# Shaping a minibinder against a DUF86 protein

The target is a bacterial DUF86 domain-containing protein: MSPIDRDVVRRKVERIRANLRHLEPFQSLTIKEYLADDVRRAAVERFLQVTVEAAVDINSHLLVETGLPAPDDQHSSFISAGQHGIIDADLAHQMAPSTGLRNRLVHEYDKIDDAKVLASVGTALDLFPRYIAAVERFLAANA

The starting binder is a 63-residue minibinder with three helices: PKSEEEFERLFERFAALVKESRKTTDEKRSAKYRRRFSAFLDFFQRNYDDEQVDEFFRLLLSL

Predicted structure:
């Protein structure tokens, strides 16, 4: 992997870190507080969406840069990243379902379960720091 | 990065929109405000640097 490629990935990692910082204050909201405020609902939905998208971009970038086929979709990007050692396979399987949330946020607005969206804040704050650490280990090992 | 004046004007417009949205109990209008907020936040994240985005969201939480 070239230094130029590593810089692209690191910028995407920092975007995930920033989005996680933005999500942290929402972890303590009750469902009642969340539903009462349209701007907080929009903010949480936005941060979850862009965080998943950034990770999918990293997966696709690293698969292609290591000579592997581009993944067919966002879900398979996580599975392939796990299969090829970019991230732990167990972590990959835990994260692949987050693409379903992203798809609902983008395409199925009338079917969004707000309680599940709010609960996903805690899930994201658990999984994405582990994802970042795994990507950074991969980059260090492939210097 | 955008100037402090541009940042302040943009935040003031956003804050006004938030205050307007809080006056409605109609779910159809509420859903329209949420879409406007999402588009606004997307624009802001794409056009401002990370420090400015962080400050905007800190101020947003105070509304």
């Amino acid at each position: 992997m070239s230094p130029i490629d590593r810089d692209v990935v690191r910028r995407k990692v920092e975007r995930i870190r920033a989005n996680l910082r933005h999500l942290e204050p929402f972890q303590s909201l009750t469902i009642k507080e969340y539903l009462a405020d349209d701007v907080r609902r929009a903010a949480v939905e936005r941060f979850l969406q862009v965080t998943v998208e950034a990770a999918v971009d990293i997966n696709s970038h690293l698969l292609v840069e290591t000579g592997l086929p581009a993944p067919d979709d966002q879900h398979s990007s996580f599975i392939s990243a796990g299969q090829h050692g970019i991230i732990d396979a167990d972590l990959a399987h835990q994260m692949a379902p987050s693409t379903g949330l992203r798809n609902r946020l983008v395409h199925e607005y009338d079917k969004i379960d707000d309680a599940k969206v709010l609960a996903s804040v805690g899930t994201a704050l658990d999984l994405f720091p582990r994802y970042i650490a795994a990507v950074e280990r991969f980059l260090a090992a492939n210097a | 990065p955008k100037s402090e004046e541009e940042f302040e004007r943009l935040f003031e417009r956003f804050a006004a929109l938030v205050k307007e949205s809080r006056k409605t109990t109609d779910e159809k209008r509420s859903a329209k405000y949420r879409r406007r907020f999402s588009a606004f936040l997307d624009f802001f994240q794409r056009n401002y640097d990370d420090e400015q985005v962080d400050e905007f969201f800190r101020l947003l939480l105070s509304l």

The site is mostly helical. On the target, Val39, Ala42, Ala43, Phe26 and Phe47 offer nonpolar surface, bordered by His22, the acidic Asp37 and Asp38, and the basic Arg21, Arg40, Arg41 and Arg46. Every structure and binding effect here is predicted by computer, not measured in a laboratory.

Each design adds one binder mutation to the current lead, which at first is the starting binder.

## 1. p.Phe57Tyr

The binder's Phe57, in helix 3, rests against the target's His22 and Phe47. How does p.Phe57Tyr look for binding? Unremarkable, with predicted binding about unchanged. Tyrosine keeps both partners, and the binder's Asp50 now meets the target's Arg15. The added hydroxyl seems tolerated here, but Phe57 stays.

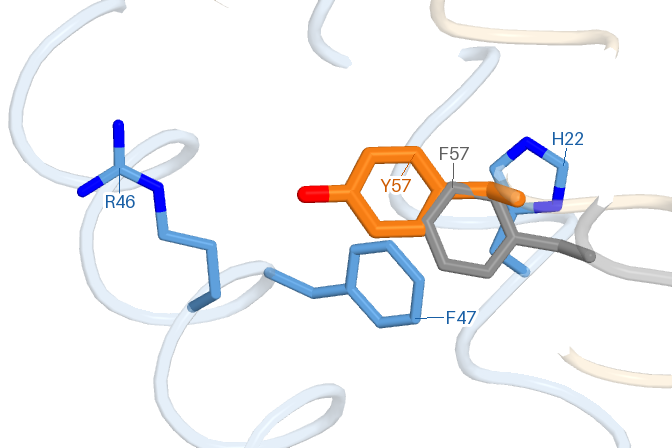
Close-up of p.Phe57Tyr, with the old side chain in gray, the new one in orange, and the target's His22, Arg46 and Phe47 in blue. Throughout, dashed lines are the polar contacts of just the one model drawn; some don't hold up in repeat predictions, and the text doesn't count them.

## 2. p.Ser21Gln

In helix 1, the binder's Ser21 only grazes the target's Asp38. What does p.Ser21Gln do to predicted affinity? It falls sharply, so serine stays. Glutamine lies against Asp38 and hydrogen-bonds to it, which sounds helpful and does not explain the loss. Perhaps the longer side chain crowds an aspartate that the binder's Ser30 and Arg34 already engage.

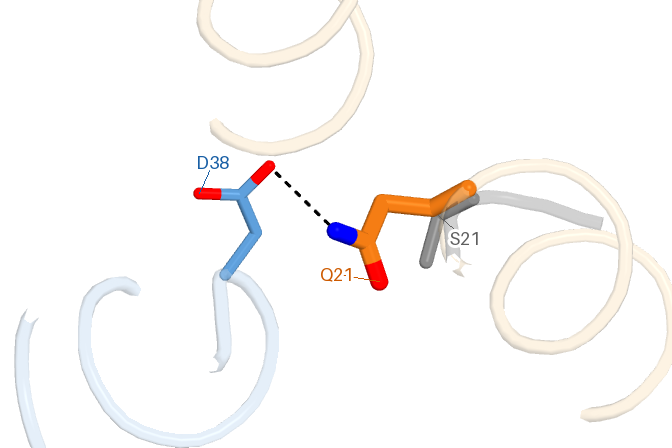
Position 21 with p.Ser21Gln, beside the target's Asp38.

## 3. p.Gln45Asn

The binder's Gln45, in helix 2, leans on the target's Arg46 and hydrogen-bonds to it. Does the p.Gln45Asn design bind more tightly than the current lead? No; predicted binding is weaker. Asparagine gives up Arg46 and merely brushes the target's Arg15 and Val50. It offers the same amide on a shorter chain, so reach probably matters.

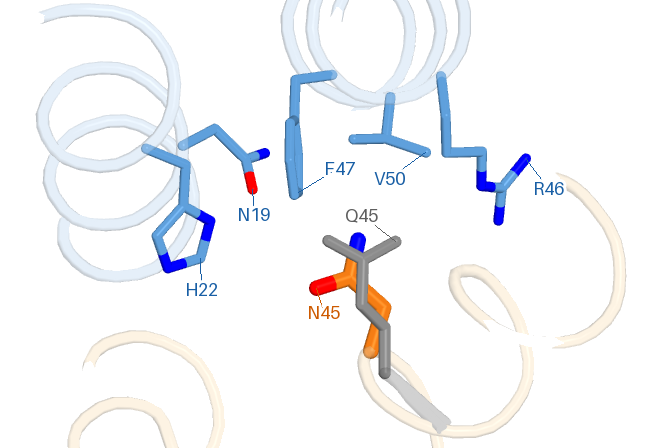
The p.Gln45Asn mutation among the target's Asn19, His22, Arg46, Phe47 and Val50.

## 4. p.Leu60Ala

Leu60, in the binder's helix 3, sits against the target's Val39. Would you keep or toss p.Leu60Ala? Keep; modelled binding improves, and this design becomes the current lead.

Alanine hardly reaches Val39, but contacts change elsewhere. The binder's Glu27 gains a salt bridge to the target's Arg41, and its Arg34 meets the target's Ala42 and hydrogen-bonds to Tyr109. The bridge from the binder's Arg22 to the target's Asp37 is lost. Removing bulk may let helix 2 settle more favorably.

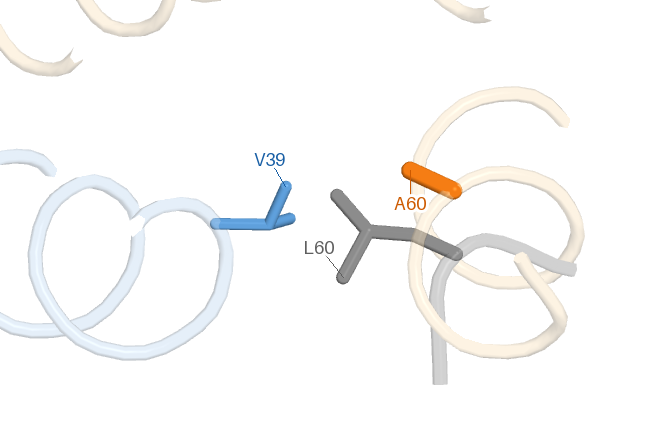
Position 60 with p.Leu60Ala, next to the target's Val39.

## 5. p.Arg34Ile

The binder's Arg34, in helix 2, lies along the target's Asp38, Arg41 and Ala42. It forms a salt bridge with Asp38 and a hydrogen bond with Tyr109, though its charge sits close to Arg41. If the binder carried p.Arg34Ile, would binding get stronger? No, it is predicted to weaken. Isoleucine keeps the packing but neither polar link, while the binder's Asp50 picks up the target's Ala18. Those links apparently outweigh any repulsion from Arg41.

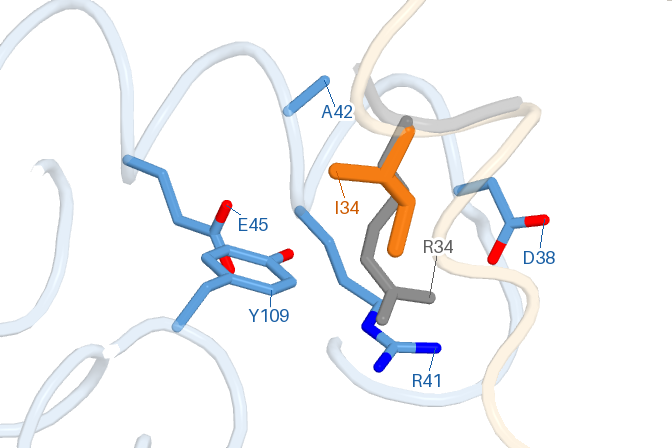
The p.Arg34Ile mutation with the target's Asp38, Arg41, Ala42, Glu45 and Tyr109.

## 6. p.Arg34Gly

The current lead still has Arg34, tied to the target's Asp38 and Tyr109. How does p.Arg34Gly look for binding? Very poor; predicted binding deteriorates greatly. The complex cannot be modelled reliably, so there are no new contacts to read. Glycine removes the whole side chain and tends to destabilize helices, and either effect could contribute.

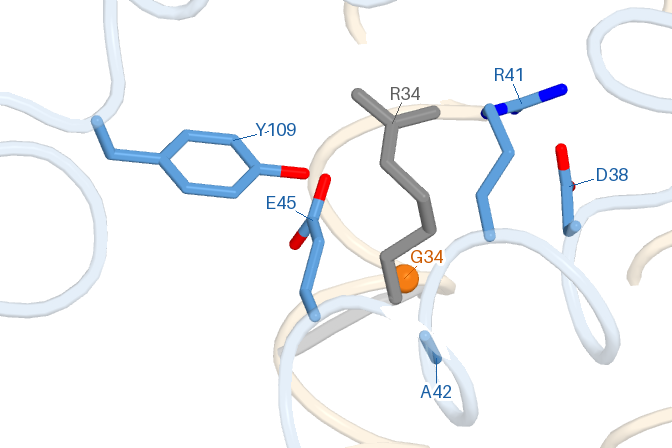
The site of p.Arg34Gly, with the target's Asp38, Arg41, Ala42, Glu45 and Tyr109.

## 7. p.Glu27Gln

Glu27, in the binder's helix 2, forms a salt bridge with the target's Arg41. How does predicted affinity respond to p.Glu27Gln? It falls. Glutamine makes only glancing contact with Arg41. Since the two side chains are nearly the same size, the negative charge is probably what counts.

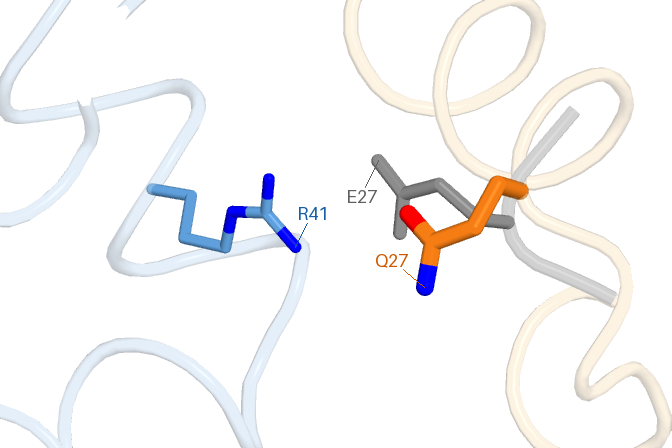
Position 27 with p.Glu27Gln, facing the target's Arg41.

## 8. p.Leu61Val

Near the end of helix 3, the binder's Leu61 nestles against the target's Phe26. Is p.Leu61Val a tighter binder than the current lead? No; computed binding is weaker. Valine loses Phe26 and shows only a backbone hydrogen bond with the target's Arg40. It is likely too short to reach the aromatic ring.

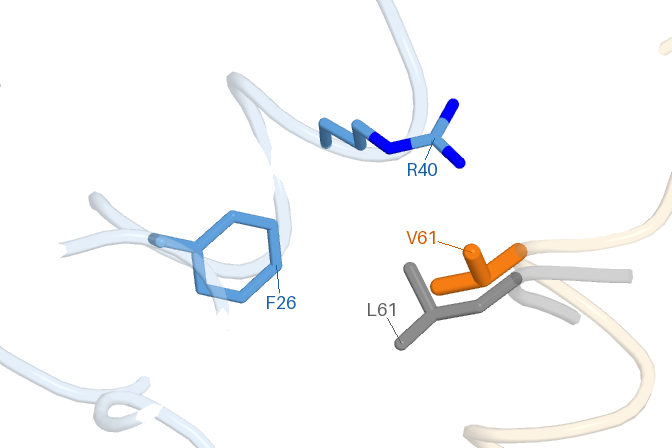
The p.Leu61Val mutation near the target's Phe26 and Arg40.

## 9. p.Val18Trp

The binder's Val18, in helix 1, touches the target's Val39. Keep or toss p.Val18Trp? Toss; predicted binding worsens drastically. No dependable arrangement of the two proteins emerges. A plausible reading is that the large indole ring cannot fit where valine sits.

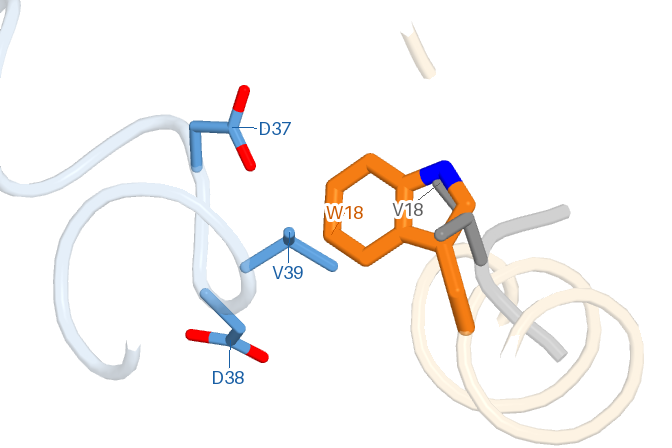
The site of p.Val18Trp, with the target's Asp37, Asp38 and Val39.

## 10. p.Asp42Glu

In helix 2, the binder's Asp42 lies against the target's Arg46 and forms a salt bridge with it. Would p.Asp42Glu strengthen binding? No, it is expected to stay about the same. Glutamate preserves both interactions, and the binder's Ala31 comes against the target's Tyr109. The flexible arginine seems to accommodate either acid. The current lead keeps Asp42.

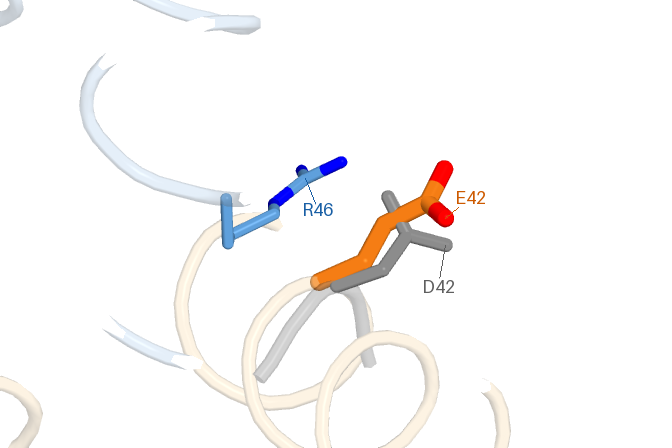
Position 42 with p.Asp42Glu, opposite the target's Arg46.

## 11. p.Val53Thr

The binder's Val53, in helix 3, just skims the target's His22. How does p.Val53Thr look for binding? Poor; modelled binding deteriorates. Threonine makes no lasting contact with the target, though so faint a loss explains little. Replacing a methyl with a hydroxyl might disturb the binder's own packing.

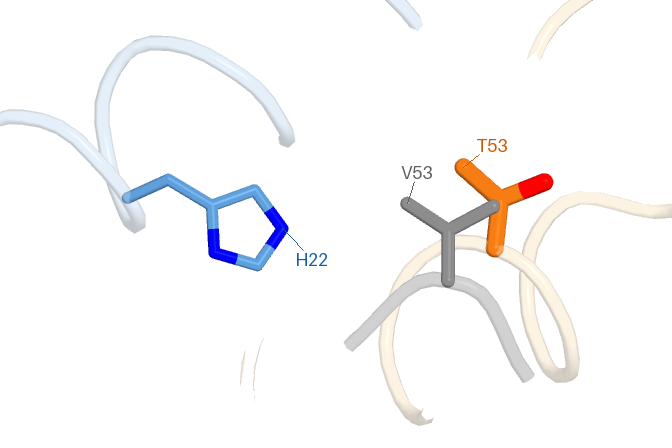
The p.Val53Thr mutation near the target's His22.

## 12. p.Phe37Tyr

Phe37, in the binder's helix 2, covers the target's Asp38, Val39 and Ala42. What happens to predicted affinity with p.Phe37Tyr? It drops steeply.

Tyrosine hydrogen-bonds to Asp38 and keeps Val39 but leaves Ala42, and the binder shifts on the target. The binder's Arg22, Asp50 and Val53 gain contacts, while its Glu27 loses the bridge to the target's Arg41 and its Ser30 loses the hydrogen bond to Asp38. Accommodating the hydroxyl seems to pull helix 2 out of position.

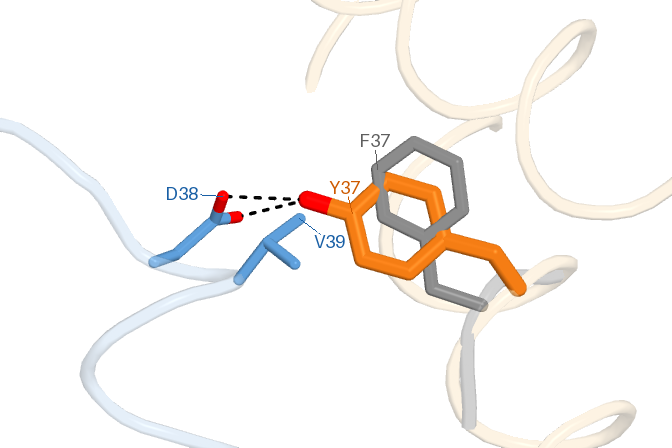
The p.Phe37Tyr mutation by the target's Asp38 and Val39, with the old binder laid onto the new pose.

## 13. p.Ser30Arg

The binder's Ser30, in helix 2, hydrogen-bonds to the target's Asp38. Does the p.Ser30Arg design bind more tightly than the current lead? Yes, it is predicted to, and it becomes the new lead, with Ala60 retained.

Arginine stretches along Asp38, forms a salt bridge with it, and hydrogen-bonds to the backbone of the target's Leu35. Its charge and reach probably more than repay the cost of approaching the target's positive Arg41.

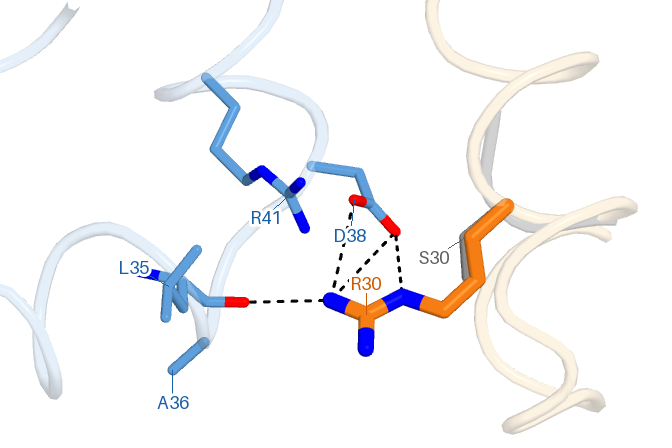
Position 30 with p.Ser30Arg, among the target's Leu35, Ala36, Asp38 and Arg41.

## 14. p.Phe57Tyr

In the current lead, the binder's Phe57 touches the target's His22, Phe26, Ala43 and Phe47. Keep or toss p.Phe57Tyr in this setting? Toss; computed binding worsens.

Tyrosine holds only Ala43 and Phe47. The binder's Arg34 loses the target's Ala42 and its hydrogen bond to Tyr109, and the binder's Leu41 trades the target's Ala43 for Ala42. This mutation was neutral in the starting binder, so the ring may now be too snugly enclosed to take a hydroxyl.

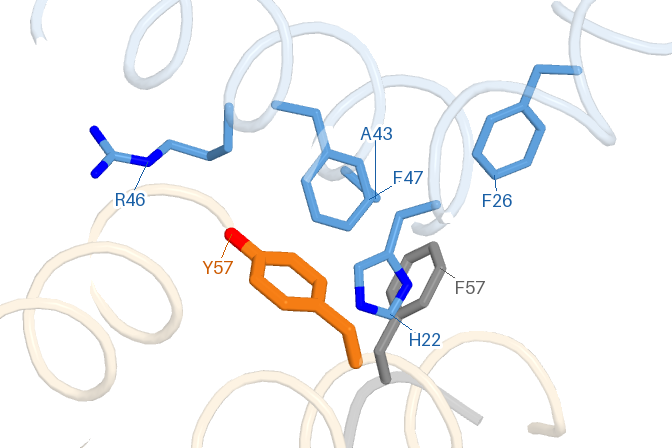
The p.Phe57Tyr mutation among the target's His22, Phe26, Ala43, Arg46 and Phe47.

## 15. p.Leu41Phe

The binder's Leu41, in helix 2, rests on the target's Ala43 and Arg46. If the binder carried p.Leu41Phe, would binding get stronger? Yes, the prediction says it would, and this design takes over as the current lead.

Phenylalanine keeps both partners and adds the target's Ala42. The binder's Arg22 regains its bridge to the target's Asp37, although its Phe57 parts from the target's Phe26. The small alanines likely leave room that a broad ring fills well.

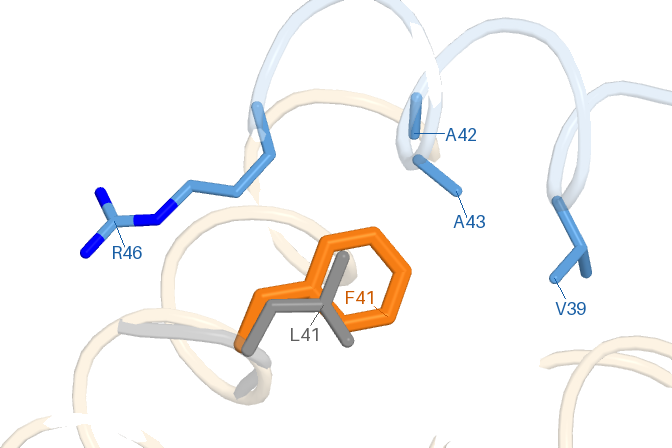
Position 41 with p.Leu41Phe, against the target's Val39, Ala42, Ala43 and Arg46.

## 16. p.Val18Leu

The binder's Val18 still meets the target's Val39. How does p.Val18Leu look for binding? Poor; predicted binding declines. Leucine keeps that contact, but the bridge from the binder's Arg22 to the target's Asp37 disappears. Together with the tryptophan design, this suggests little spare room at position 18.

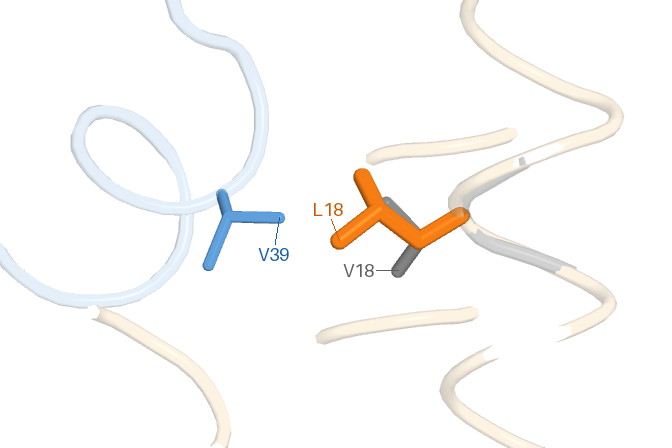
The p.Val18Leu mutation beside the target's Val39.

## 17. p.Arg34Leu

The binder's Arg34 now lies against the target's Asp38, Arg41, Ala42 and Tyr109, with its salt bridge and hydrogen bond intact. What is the effect of p.Arg34Leu on predicted affinity? It falls a long way.

Leucine touches the same residues but makes neither polar link. The binder's Gln45 also loses a hydrogen bond to the target's Asn19 while settling against Arg46, and its Phe57 leaves the target's His22. As with isoleucine, nonpolar contact seems no substitute for arginine's charged tip.

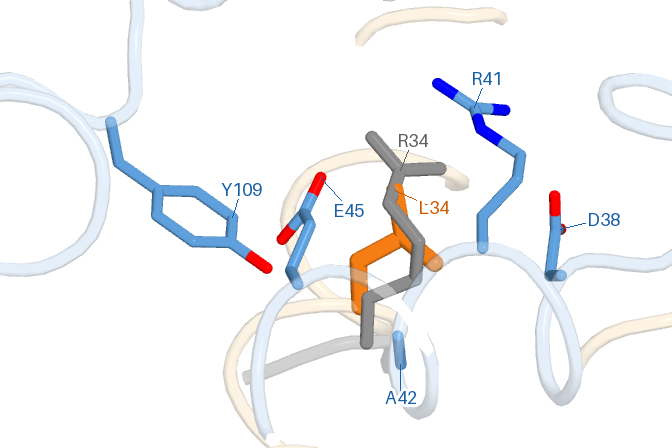
The p.Arg34Leu mutation with the target's Asp38, Arg41, Ala42, Glu45 and Tyr109.

## 18. p.Phe14Trp

In helix 1, the binder's Phe14 presses against the target's Val39. Does the p.Phe14Trp design bind more tightly than the current lead? No; modelled binding is much weaker. Tryptophan still touches Val39, and the binder's Leu61 gains the target's Phe47, but the bridge from the binder's Arg22 to the target's Asp37 breaks. The larger ring may displace helix 1, though the contacts only partly explain so large a loss.

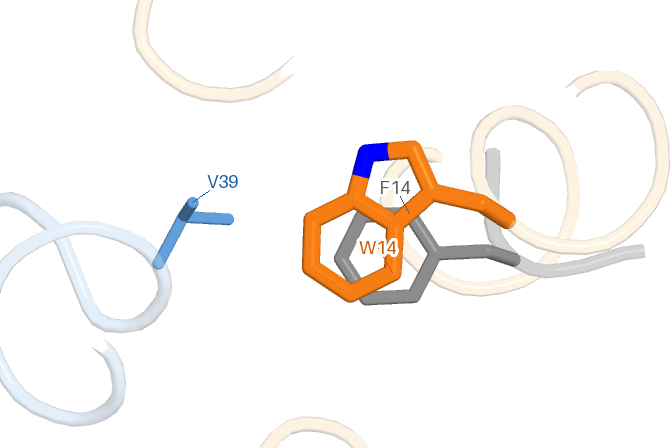
Position 14 with p.Phe14Trp, next to the target's Val39.

## What the target wants

The best design is number 15, which carries p.Leu60Ala, p.Ser30Arg and p.Leu41Phe: PKSEEEFERLFERFAALVKESRKTTDEKRRAKYRRRFSAFFDFFQRNYDDEQVDEFFRLALSL

Its interface is modelled with confidence, and it is predicted to bind far better than the starting binder.

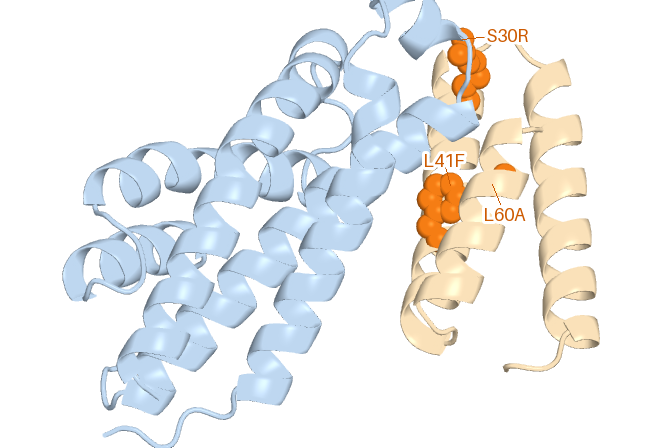
The whole final complex, with the target in pale blue, the binder in pale orange, and side chains that differ from the start as orange spheres.

The predictions favor a closely fitted nonpolar center. The binder's Phe14, Val18 and Phe37 gather around the target's Val39, with a small alanine preferred at 60. Phenylalanine at 41 covers the target's Ala42 and Ala43, while the binder's Phe57 and Leu61 reach the target's Phe47 and Phe26, respectively.

Around that center, they favor matched charges and sufficient reach. Binder arginines at 30 and 34 engage the target's Asp38, and the latter also bonds to Tyr109. The binder's Glu27 pairs with the target's Arg41, and either acid at 42, supported by Gln45, suits the target's Arg46. The binder's Arg22 and Asp54, never mutated here, bridge to the target's Asp37 and Arg21, respectively.

They disfavor enlarging binder positions 14, 18 and 21, shortening 45 or 61, removing the charge at 27 or 34, and introducing a hydroxyl at 37, 53 or, in the later setting, 57. A new hydrogen bond alone is no guarantee: at 21 and 37, one comes with much weaker predicted binding.